# Substitutions in a nanobody designed against a bacterial WxL domain protein

The target was a bacterial WxL domain-containing protein, or possibly one domain of it, and the binder was a 117-residue nanobody.

Target sequence: MGNAYTLAVGPTVQPGAAGGGGLTQAIYYAKNILGAAANANTVTVRFSVAATYPDVRILEYSGLDRTNPLDVTAAAAGNSSTSDSGAVTTTNGNDLLVGGNMVWTITAGPGVGFTSRMITSPDGDIAEDQVVTSTGSYRATAPLSGAGPWVMQLVTFRAAGP

Starting nanobody sequence: QVQLVESGGGLVQPGGSLRLSCAASRSLLSVSYMGWYRQAPGKERESVASHKSGRPPYYADSVKGRFTISRDNAKNTVYLQMNSLKPEDTAVYYCTTYESAEEPESWGQGTQVTVSS

Backbone model:
Amino acid sequence: MGNAYTLAVGPTVQPGAAGGGGLTQAIYYAKNILGAAANANTVTVRFSVAATYPDVRILEYSGLDRTNPLDVTAAAAGNSSTSDSGAVTTTNGNDLLVGGNMVWTITAGPGVGFTSRMITSPDGDIAEDQVVTSTGSYRATAPLSGAGPWVMQLVTFRAAGP
Amino acid sequence: QVQLVESGGGLVQPGGSLRLSCAASRSLLSVSYMGWYRQAPGKERESVASHKSGRPPYYADSVKGRFTISRDNAKNTVYLQMNSLKPEDTAVYYCTTYESAEEPESWGQGTQVTVSS
Repeated sequence: MGNAYTLAVGPTVQPGAAGGGGLTQAIYYAKNILGAAANANTVTVRFSVAATYPDVRILEYSGLDRTNPLDVTAAAAGNSSTSDSGAVTTTNGNDLLVGGNMVWTITAGPGVGFTSRMITSPDGDIAEDQVVTSTGSYRATAPLSGAGPWVMQLVTFRAAGP
Repeated sequence: QVQLVESGGGLVQPGGSLRLSCAASRSLLSVSYMGWYRQAPGKERESVASHKSGRPPYYADSVKGRFTISRDNAKNTVYLQMNSLKPEDTAVYYCTTYESAEEPESWGQGTQVTVSS
């Protein structure tokens, strides 16, 4: 299906320790995707250099602004027991918040206010979302099994008008 | 849900070694994540070493080069070899496994490691 993808946030880097072990993540989106039969819509990611441990998570949503869906983004990296994108202030009253982390540990569940859409295996990385109905300051969080390196990103999307 | 029992902790002098064992109640062949965590008094639980299927082992910076995670699938056991132990390694050590969001992490009861002269 030839959908065009746009970078929303990232790459966000947790550099790890001297000698390697870093994490990198980016979020892309495509708007107005074409309908497809089951398993007919393929998303392919190509790297400019060989990736040792590539990972892709795919989510589909409806009901978003067809022209300018992206509102605001936040991203952070850290080494602690909660992944946390940091706060960002939305510019639209009705937004879909989408959070995703990449962790050395495993994610124990969604952050406050978020619904878990997947936690990957074996990586233990979450994709989570939340619909909000007021303009405000928001952050994506997700608790981890214990302290360890992480990246967390938040992308917000505007709801379609009435 | 798999049950996990840690053993092999104890009192050891600085520079010494211990090998921790984590015995599982059933086959580990389907388990894609195995980890060792530790918690010292007054501190949050932290990842020490882990292995995700298809990836190299992860080690916290504080233990890299001194600790080695491994497993024996025939014995359904995960190990943590701890060498060159330091007083800072004193903690209760826990092992854990993870398969999917629908099967929450399994945790053992913990084994105490004390590094003291």

The site combined loops and strands of the target. It included Tyr53, the stretch from Met102 to Ile106, the segment from Ile119 to Asp125, and Ser145 to Ala147. Residues are numbered sequentially along each chain, without an antibody numbering scheme.

All structures and effects described here came from computational prediction, and none was measured. Each mutant was built on the best design so far, called the working design, and compared with it.

## 1. Y33F and R55Y

The mutant combining Y33F in CDR1 with R55Y in CDR2 scored level with the working design and was not kept. Binder Phe33 lay against target Ile106 as Tyr33 had, suggesting that the hydroxyl was dispensable. Binder Arg55 had rested on target Tyr53 and formed a salt bridge with target Asp123. Tyr55 touched both residues and replaced the salt bridge with a hydrogen bond.

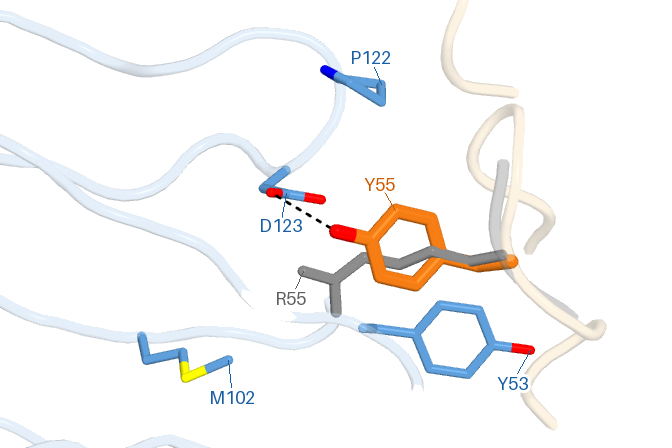
R55Y near target Tyr53, Met102, Pro122 and Asp123, with the old side chain gray, the new one orange and target residues blue. Each close-up shows one of several predicted models, with close polar atoms joined by dashes; the discussion ignores those that don't recur across predictions.

## 2. R55Y and Y58K

Together, the CDR2 substitutions R55Y and Y58K were predicted to impair binding. The mutant could not be placed reliably on the target. Binder Tyr58 had lain against target Trp104 and Pro149, ring surfaces that a flexible, charged lysine would cover poorly. Since R55Y had been tolerated in mutant 1, Y58K was the likelier cause, although it was not tested alone.

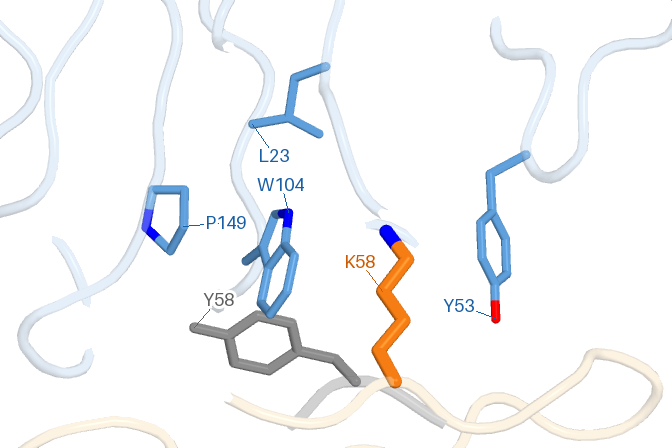
Y58K with target Leu23, Tyr53, Trp104 and Pro149.

## 3. Y33G

Y33G in CDR1 was predicted to diminish binding sharply, and no dependable model of the complex emerged. Glycine removed the entire side chain that had covered target Ile106. Given the tolerance of phenylalanine, the loss probably lay in the ring and its nonpolar contact.

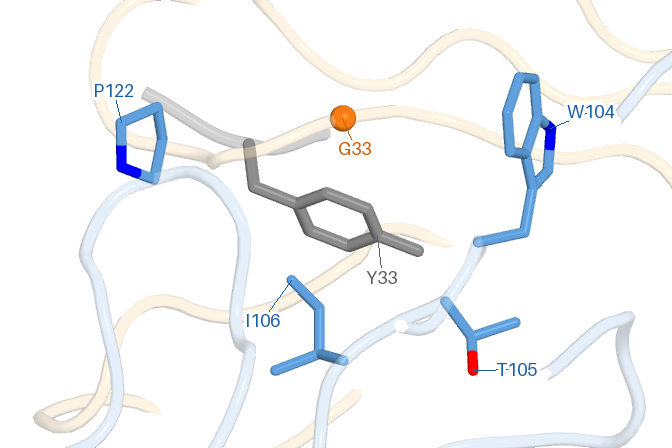
Y33G with target Trp104, Thr105, Ile106 and Pro122.

## 4. S32Y

The CDR1 mutant S32Y scored far below the working design. Binder Ser32 had hydrogen-bonded to target Ser121 and sat against target Pro122, whereas the mutant's position on the target was uncertain. A tyrosine may have been too large to fit so close to this loop.

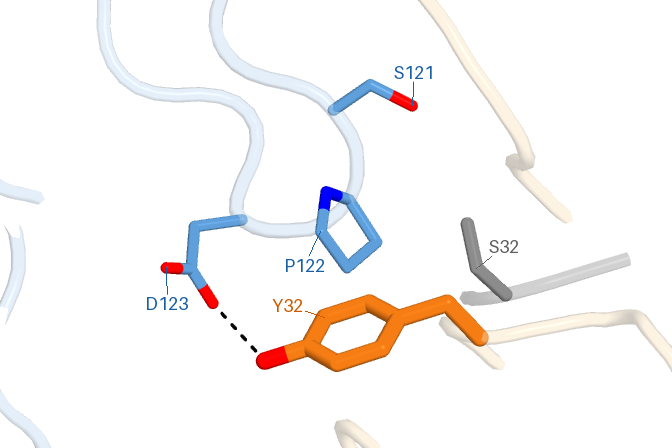
S32Y with target Ser121, Pro122 and Asp123.

## 5. S32D

S32D, at the same CDR1 position, left predicted binding essentially unchanged and was not adopted. Binder Asp32 preserved both the hydrogen bond to target Ser121 and the contact with Pro122, while binder Tyr98 gained a contact with Ser121. A short polar side chain could apparently stand in for serine, even with a negative charge.

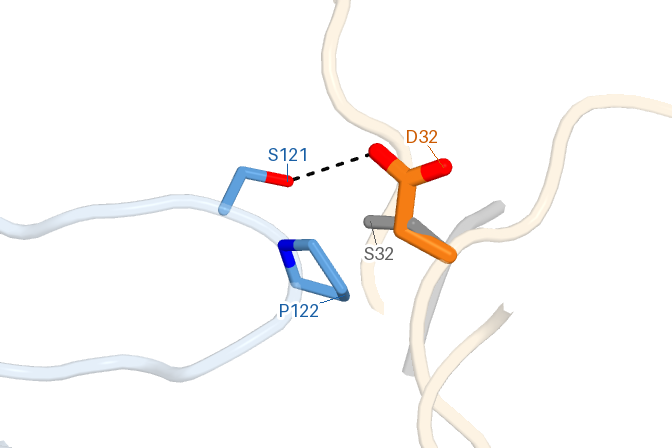
S32D with target Ser121 and Pro122.

## 6. R55W

With R55W in CDR2, the mutant scored about the same as the working design, which was retained. Binder Trp55 kept the contact with target Tyr53, reached Met102 and Trp104, and hydrogen-bonded to Asp123 in place of arginine's salt bridge. Elsewhere, binder Ser32 lost its hydrogen bond to target Ser121, and binder Lys52 and Ser53 lost contact with target Pro122. These losses may have offset the wider reach of the indole ring.

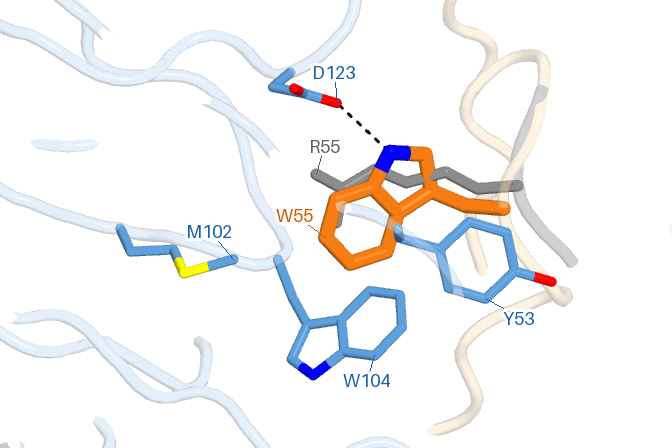
R55W with target Tyr53, Met102, Trp104 and Asp123.

## 7. Y33H

The CDR1 substitution Y33H was predicted to impair binding, and the mutant's binding mode was unresolved. Histidine retained a ring, but one smaller and more polar than that of tyrosine or phenylalanine. It was plausibly a poorer partner for the hydrocarbon side chain of target Ile106.

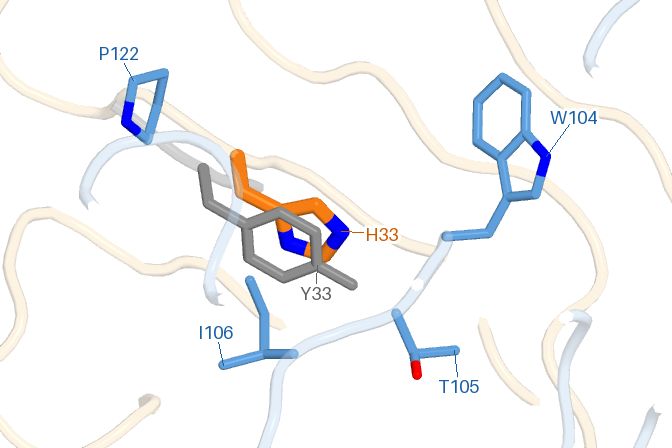
Y33H with target Trp104, Thr105, Ile106 and Pro122.

## 8. K52E

K52E in CDR2 scored far below the working design. Binder Lys52 had hydrogen-bonded to the backbone of target Val103, Trp104, Thr105 and Asp123, and had lain against Trp104, Pro122 and Asp123. The mutant gave no trustworthy arrangement of the two proteins. Lysine's ammonium group suits a cluster of backbone carbonyl oxygens. Glutamate cannot donate those bonds and would probably be repelled by both the carbonyls and the Asp123 side chain.

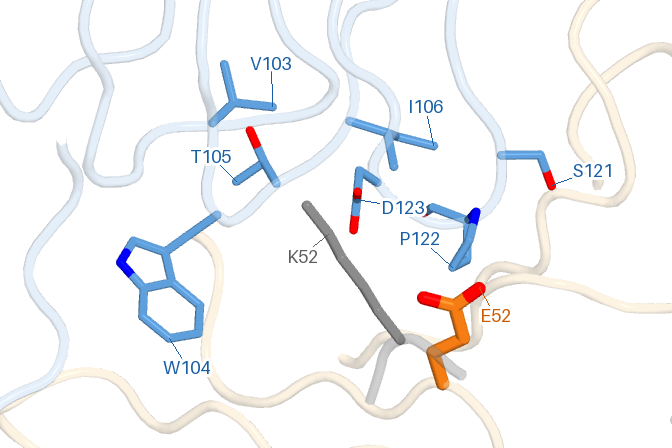
K52E, overlaid on the earlier design's pose, with target Val103 to Ile106 and Ser121 to Asp123.

## 9. S32L and R55D

Pairing S32L in CDR1 with R55D in CDR2 was predicted to diminish binding greatly, and left the nanobody's placement in doubt. At binder position 32, leucine added bulk beside target Pro122 and had no hydroxyl to offer Ser121. At binder position 55, aspartate put a like charge where arginine had paired with target Asp123. Either could have been harmful, and their effects were not separated.

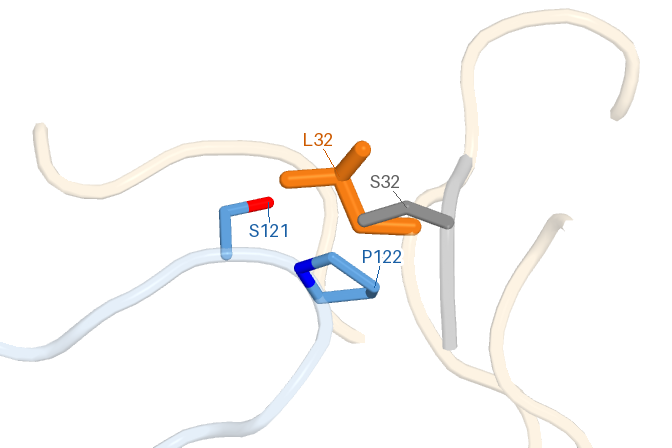
S32L, overlaid on the earlier design's pose, with target Ser121 and Pro122.

## 10. S32D and Y98L

The mutant carrying S32D in CDR1 and Y98L in CDR3 scored below the working design and yielded no reliable complex. Binder Tyr98 had contacted target Ile106 and hydrogen-bonded to the backbone of target Thr120. Leucine was nonpolar but lacked the ring's reach and the hydroxyl. Because S32D alone had been neutral, the decline pointed to Y98L, at least in this combination.

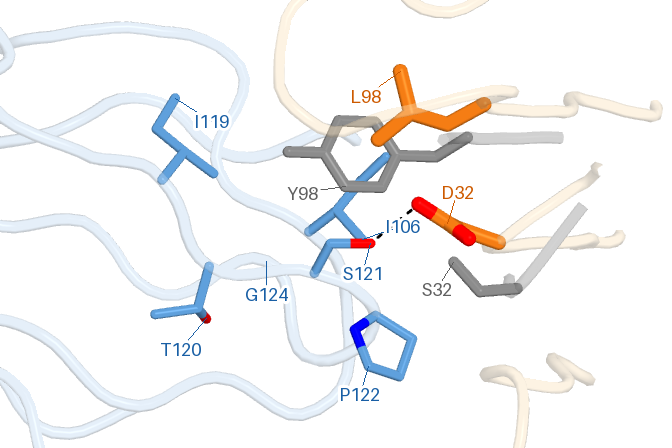
S32D and Y98L with target Ile106, Ile119 to Pro122, and Gly124.

## 11. E105Q

E105Q in CDR3 was predicted to improve binding, and this mutant became the working design. Binder Gln105 lay against target Ile106 just as Glu105 had, so the contacts did not explain the gain. One possibility was that a neutral amide cost less than a carboxylate to shield from water beside a hydrophobic residue.

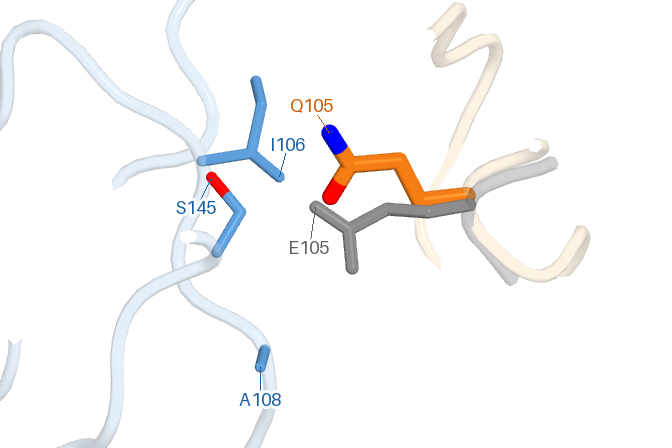
E105Q with target Ile106, Ala108 and Ser145.

## 12. S100Y

Adding S100Y in CDR3 made no appreciable difference to predicted binding, and it was not carried forward. Binder Ser100 had made no consistent contact, and Tyr100 only grazed target Ser121. Elsewhere, binder Tyr58 gained contacts with target Gly20 and Gly21, and binder Tyr59 formed a main-chain hydrogen bond with target Gly19. These additions brought no net benefit.

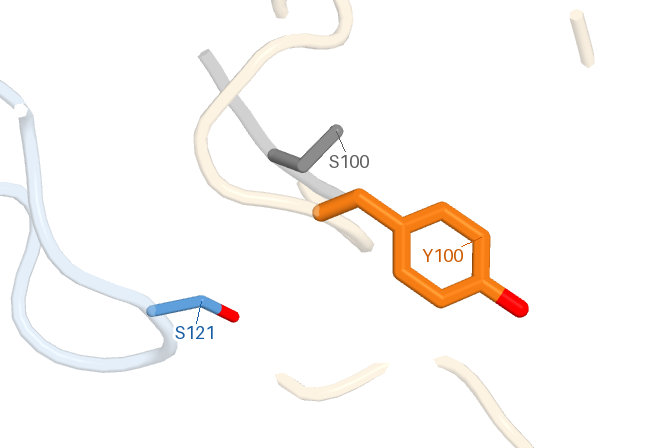
S100Y with target Ser121.

## 13. E103V

The CDR3 mutant E103V scored on a par with the working design and was set aside. Neither glutamate nor valine at binder position 103 engaged the target consistently. Removing a negative charge was thus not sufficient in itself, which suggested that any benefit depended on where the charge sat.

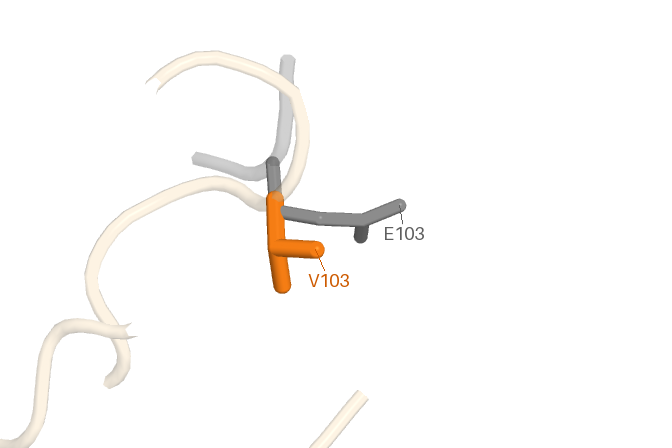
E103V, with no target residue close enough to be drawn.

## 14. G54K

G54K in CDR2 was predicted to leave binding much as it was, so the working design stood. Binder Gly54 and its lysine replacement both only brushed target Tyr53. The added positive charge found no partner, consistent with a position at the edge of the interface.

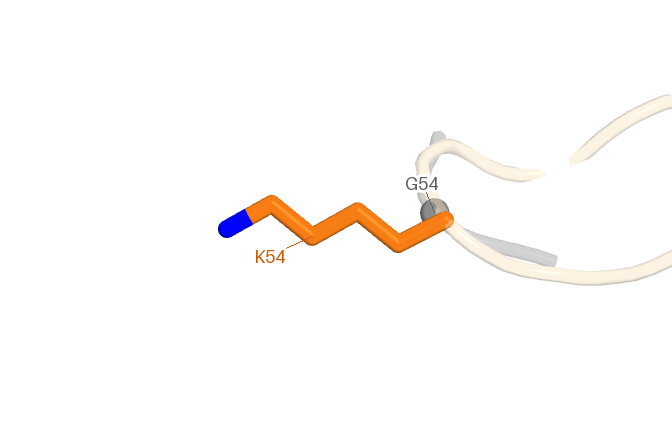
G54K, with no target residue near enough to be shown.

## 15. K52E

K52E in CDR2, now on the background containing E105Q, was predicted to impair binding severely. In the working design, binder Lys52 still bonded to the backbone of target Val103, Trp104, Thr105 and Asp123. As before, the glutamate mutant could not be positioned with confidence. The gain in CDR3 evidently did not make up for reversing this charge.

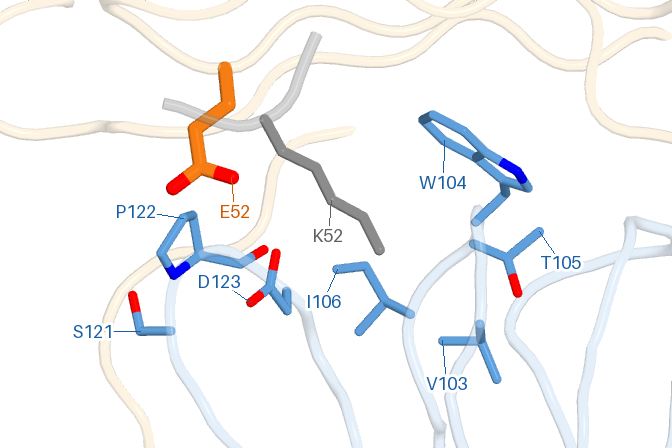
K52E, superimposed on the earlier design's pose, with target Val103 to Ile106 and Ser121 to Asp123.

## 16. P57T

The CDR2 mutant P57T scored above the working design and replaced it, carrying E105Q along. Neither proline nor threonine at binder position 57 made a persistent target contact, so the contacts offered no explanation. Releasing proline's backbone constraint might have helped the neighbouring binder residues Pro56 and Tyr58 settle against the target, but this remained conjecture.

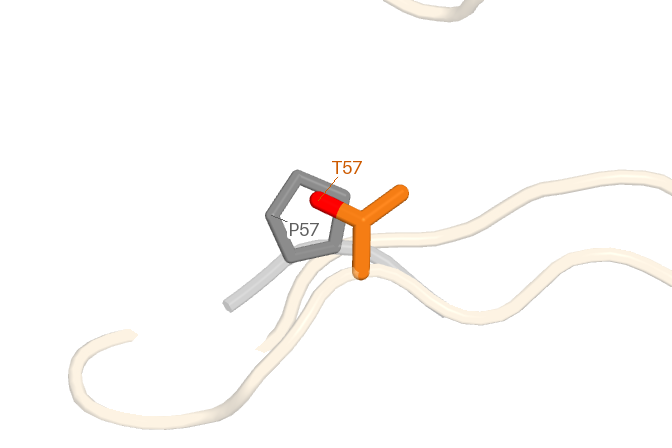
P57T, with no target residue close enough to be drawn.

## 17. Y33Q

Y33Q in CDR1 was predicted to diminish binding and was not kept. Binder Gln33 maintained the contact with target Ile106 and added a hydrogen bond to the backbone of target Trp104. That bond apparently did not repay the loss of the aromatic surface. Taken with the phenylalanine, glycine and histidine mutants, the result suggested a preference for a large, mostly nonpolar ring.

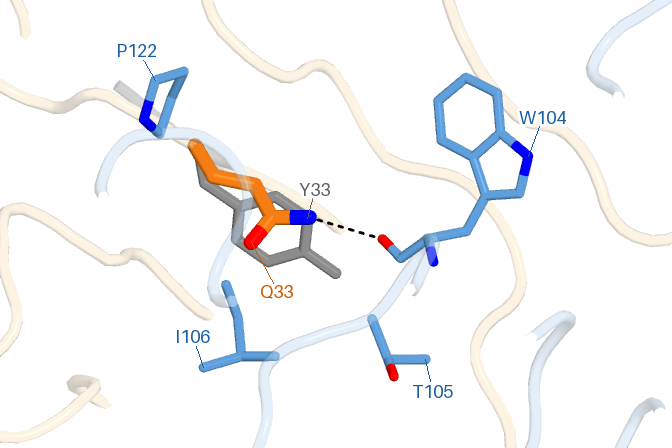
Y33Q with target Trp104, Thr105, Ile106 and Pro122.

## 18. S32G and E99Q

S32G in CDR1 and E99Q in CDR3 were together predicted to boost binding, and both were carried forward. Binder Gly32 lost serine's hydrogen bond to target Ser121 and barely reached Pro122. Binder Gln99 kept the backbone hydrogen bond that Glu99 had made to Ser121 and added one through its side chain. Binder Ser53 lost contact with target Pro122, and binder Tyr98 lost its bond to the target Thr120 backbone. Glutamine may have taken over serine's role while glycine made room, but neither substitution was tested alone.

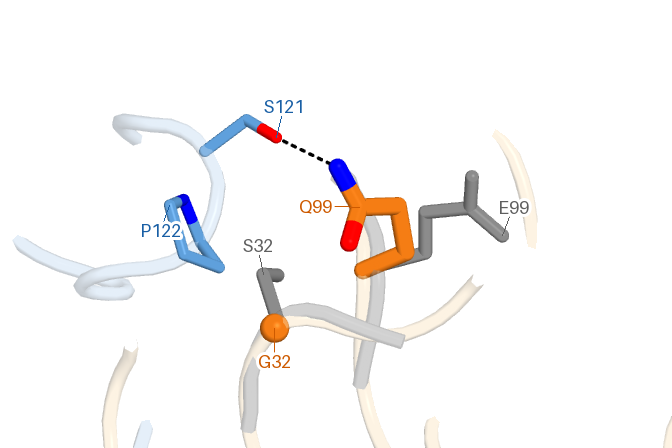
E99Q and S32G with target Ser121 and Pro122.

## The final design and what the target favors

Mutant 18 was the best design overall, combining S32G, P57T, E99Q and E105Q. It scored far above the starting nanobody, and its interface was predicted with moderate confidence.

Final nanobody sequence: QVQLVESGGGLVQPGGSLRLSCAASRSLLSVGYMGWYRQAPGKERESVASHKSGRPTYYADSVKGRFTISRDNAKNTVYLQMNSLKPEDTAVYYCTTYQSAEEPQSWGQGTQVTVSS

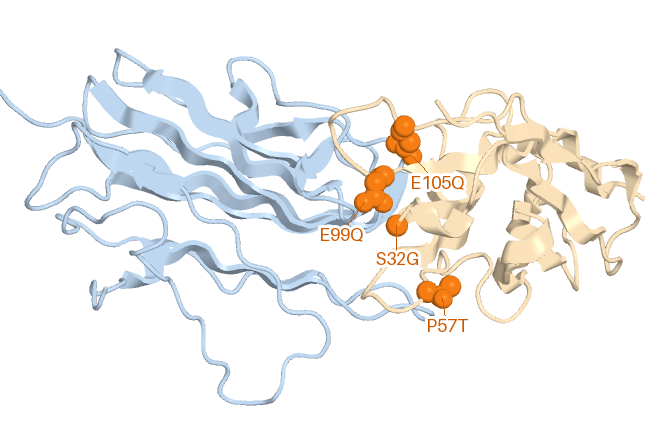
The whole final complex, with the target pale blue, the binder pale orange and side chains that differ from the start as orange spheres.

The predictions favored lysine at binder position 52, bonded to the target backbone at Val103 to Thr105 and Asp123, although glutamate was the only alternative tried. They also favored tyrosine or phenylalanine at binder position 33, against target Ile106. Paired substitutions gave less direct support for keeping binder Tyr58 against target Trp104 and Pro149, and binder Tyr98 against target Ile106 and Pro122. Binder position 55 accepted arginine, tyrosine or tryptophan, each able to lie against target Tyr53 and donate a hydrogen bond to Asp123.

Binder position 32 suited small residues. Glutamine was preferred to glutamate at binder position 105 and, together with Gly32, at position 99. Threonine was preferred to proline at position 57, for reasons that stayed unclear. The binder's framework residues Tyr37, Glu44, Arg45, Ser47 and Trp107 held the target's Ser145 to Ala147 segment in both the starting and final models, but were never varied.

The predictions argued against an acidic residue at binder position 52 and possibly 55, bulk at position 32, and glycine or more polar side chains at position 33. The substitutions at peripheral positions 54, 100 and 103 offered no advantage, and extra contacts alone did not reliably improve predicted binding.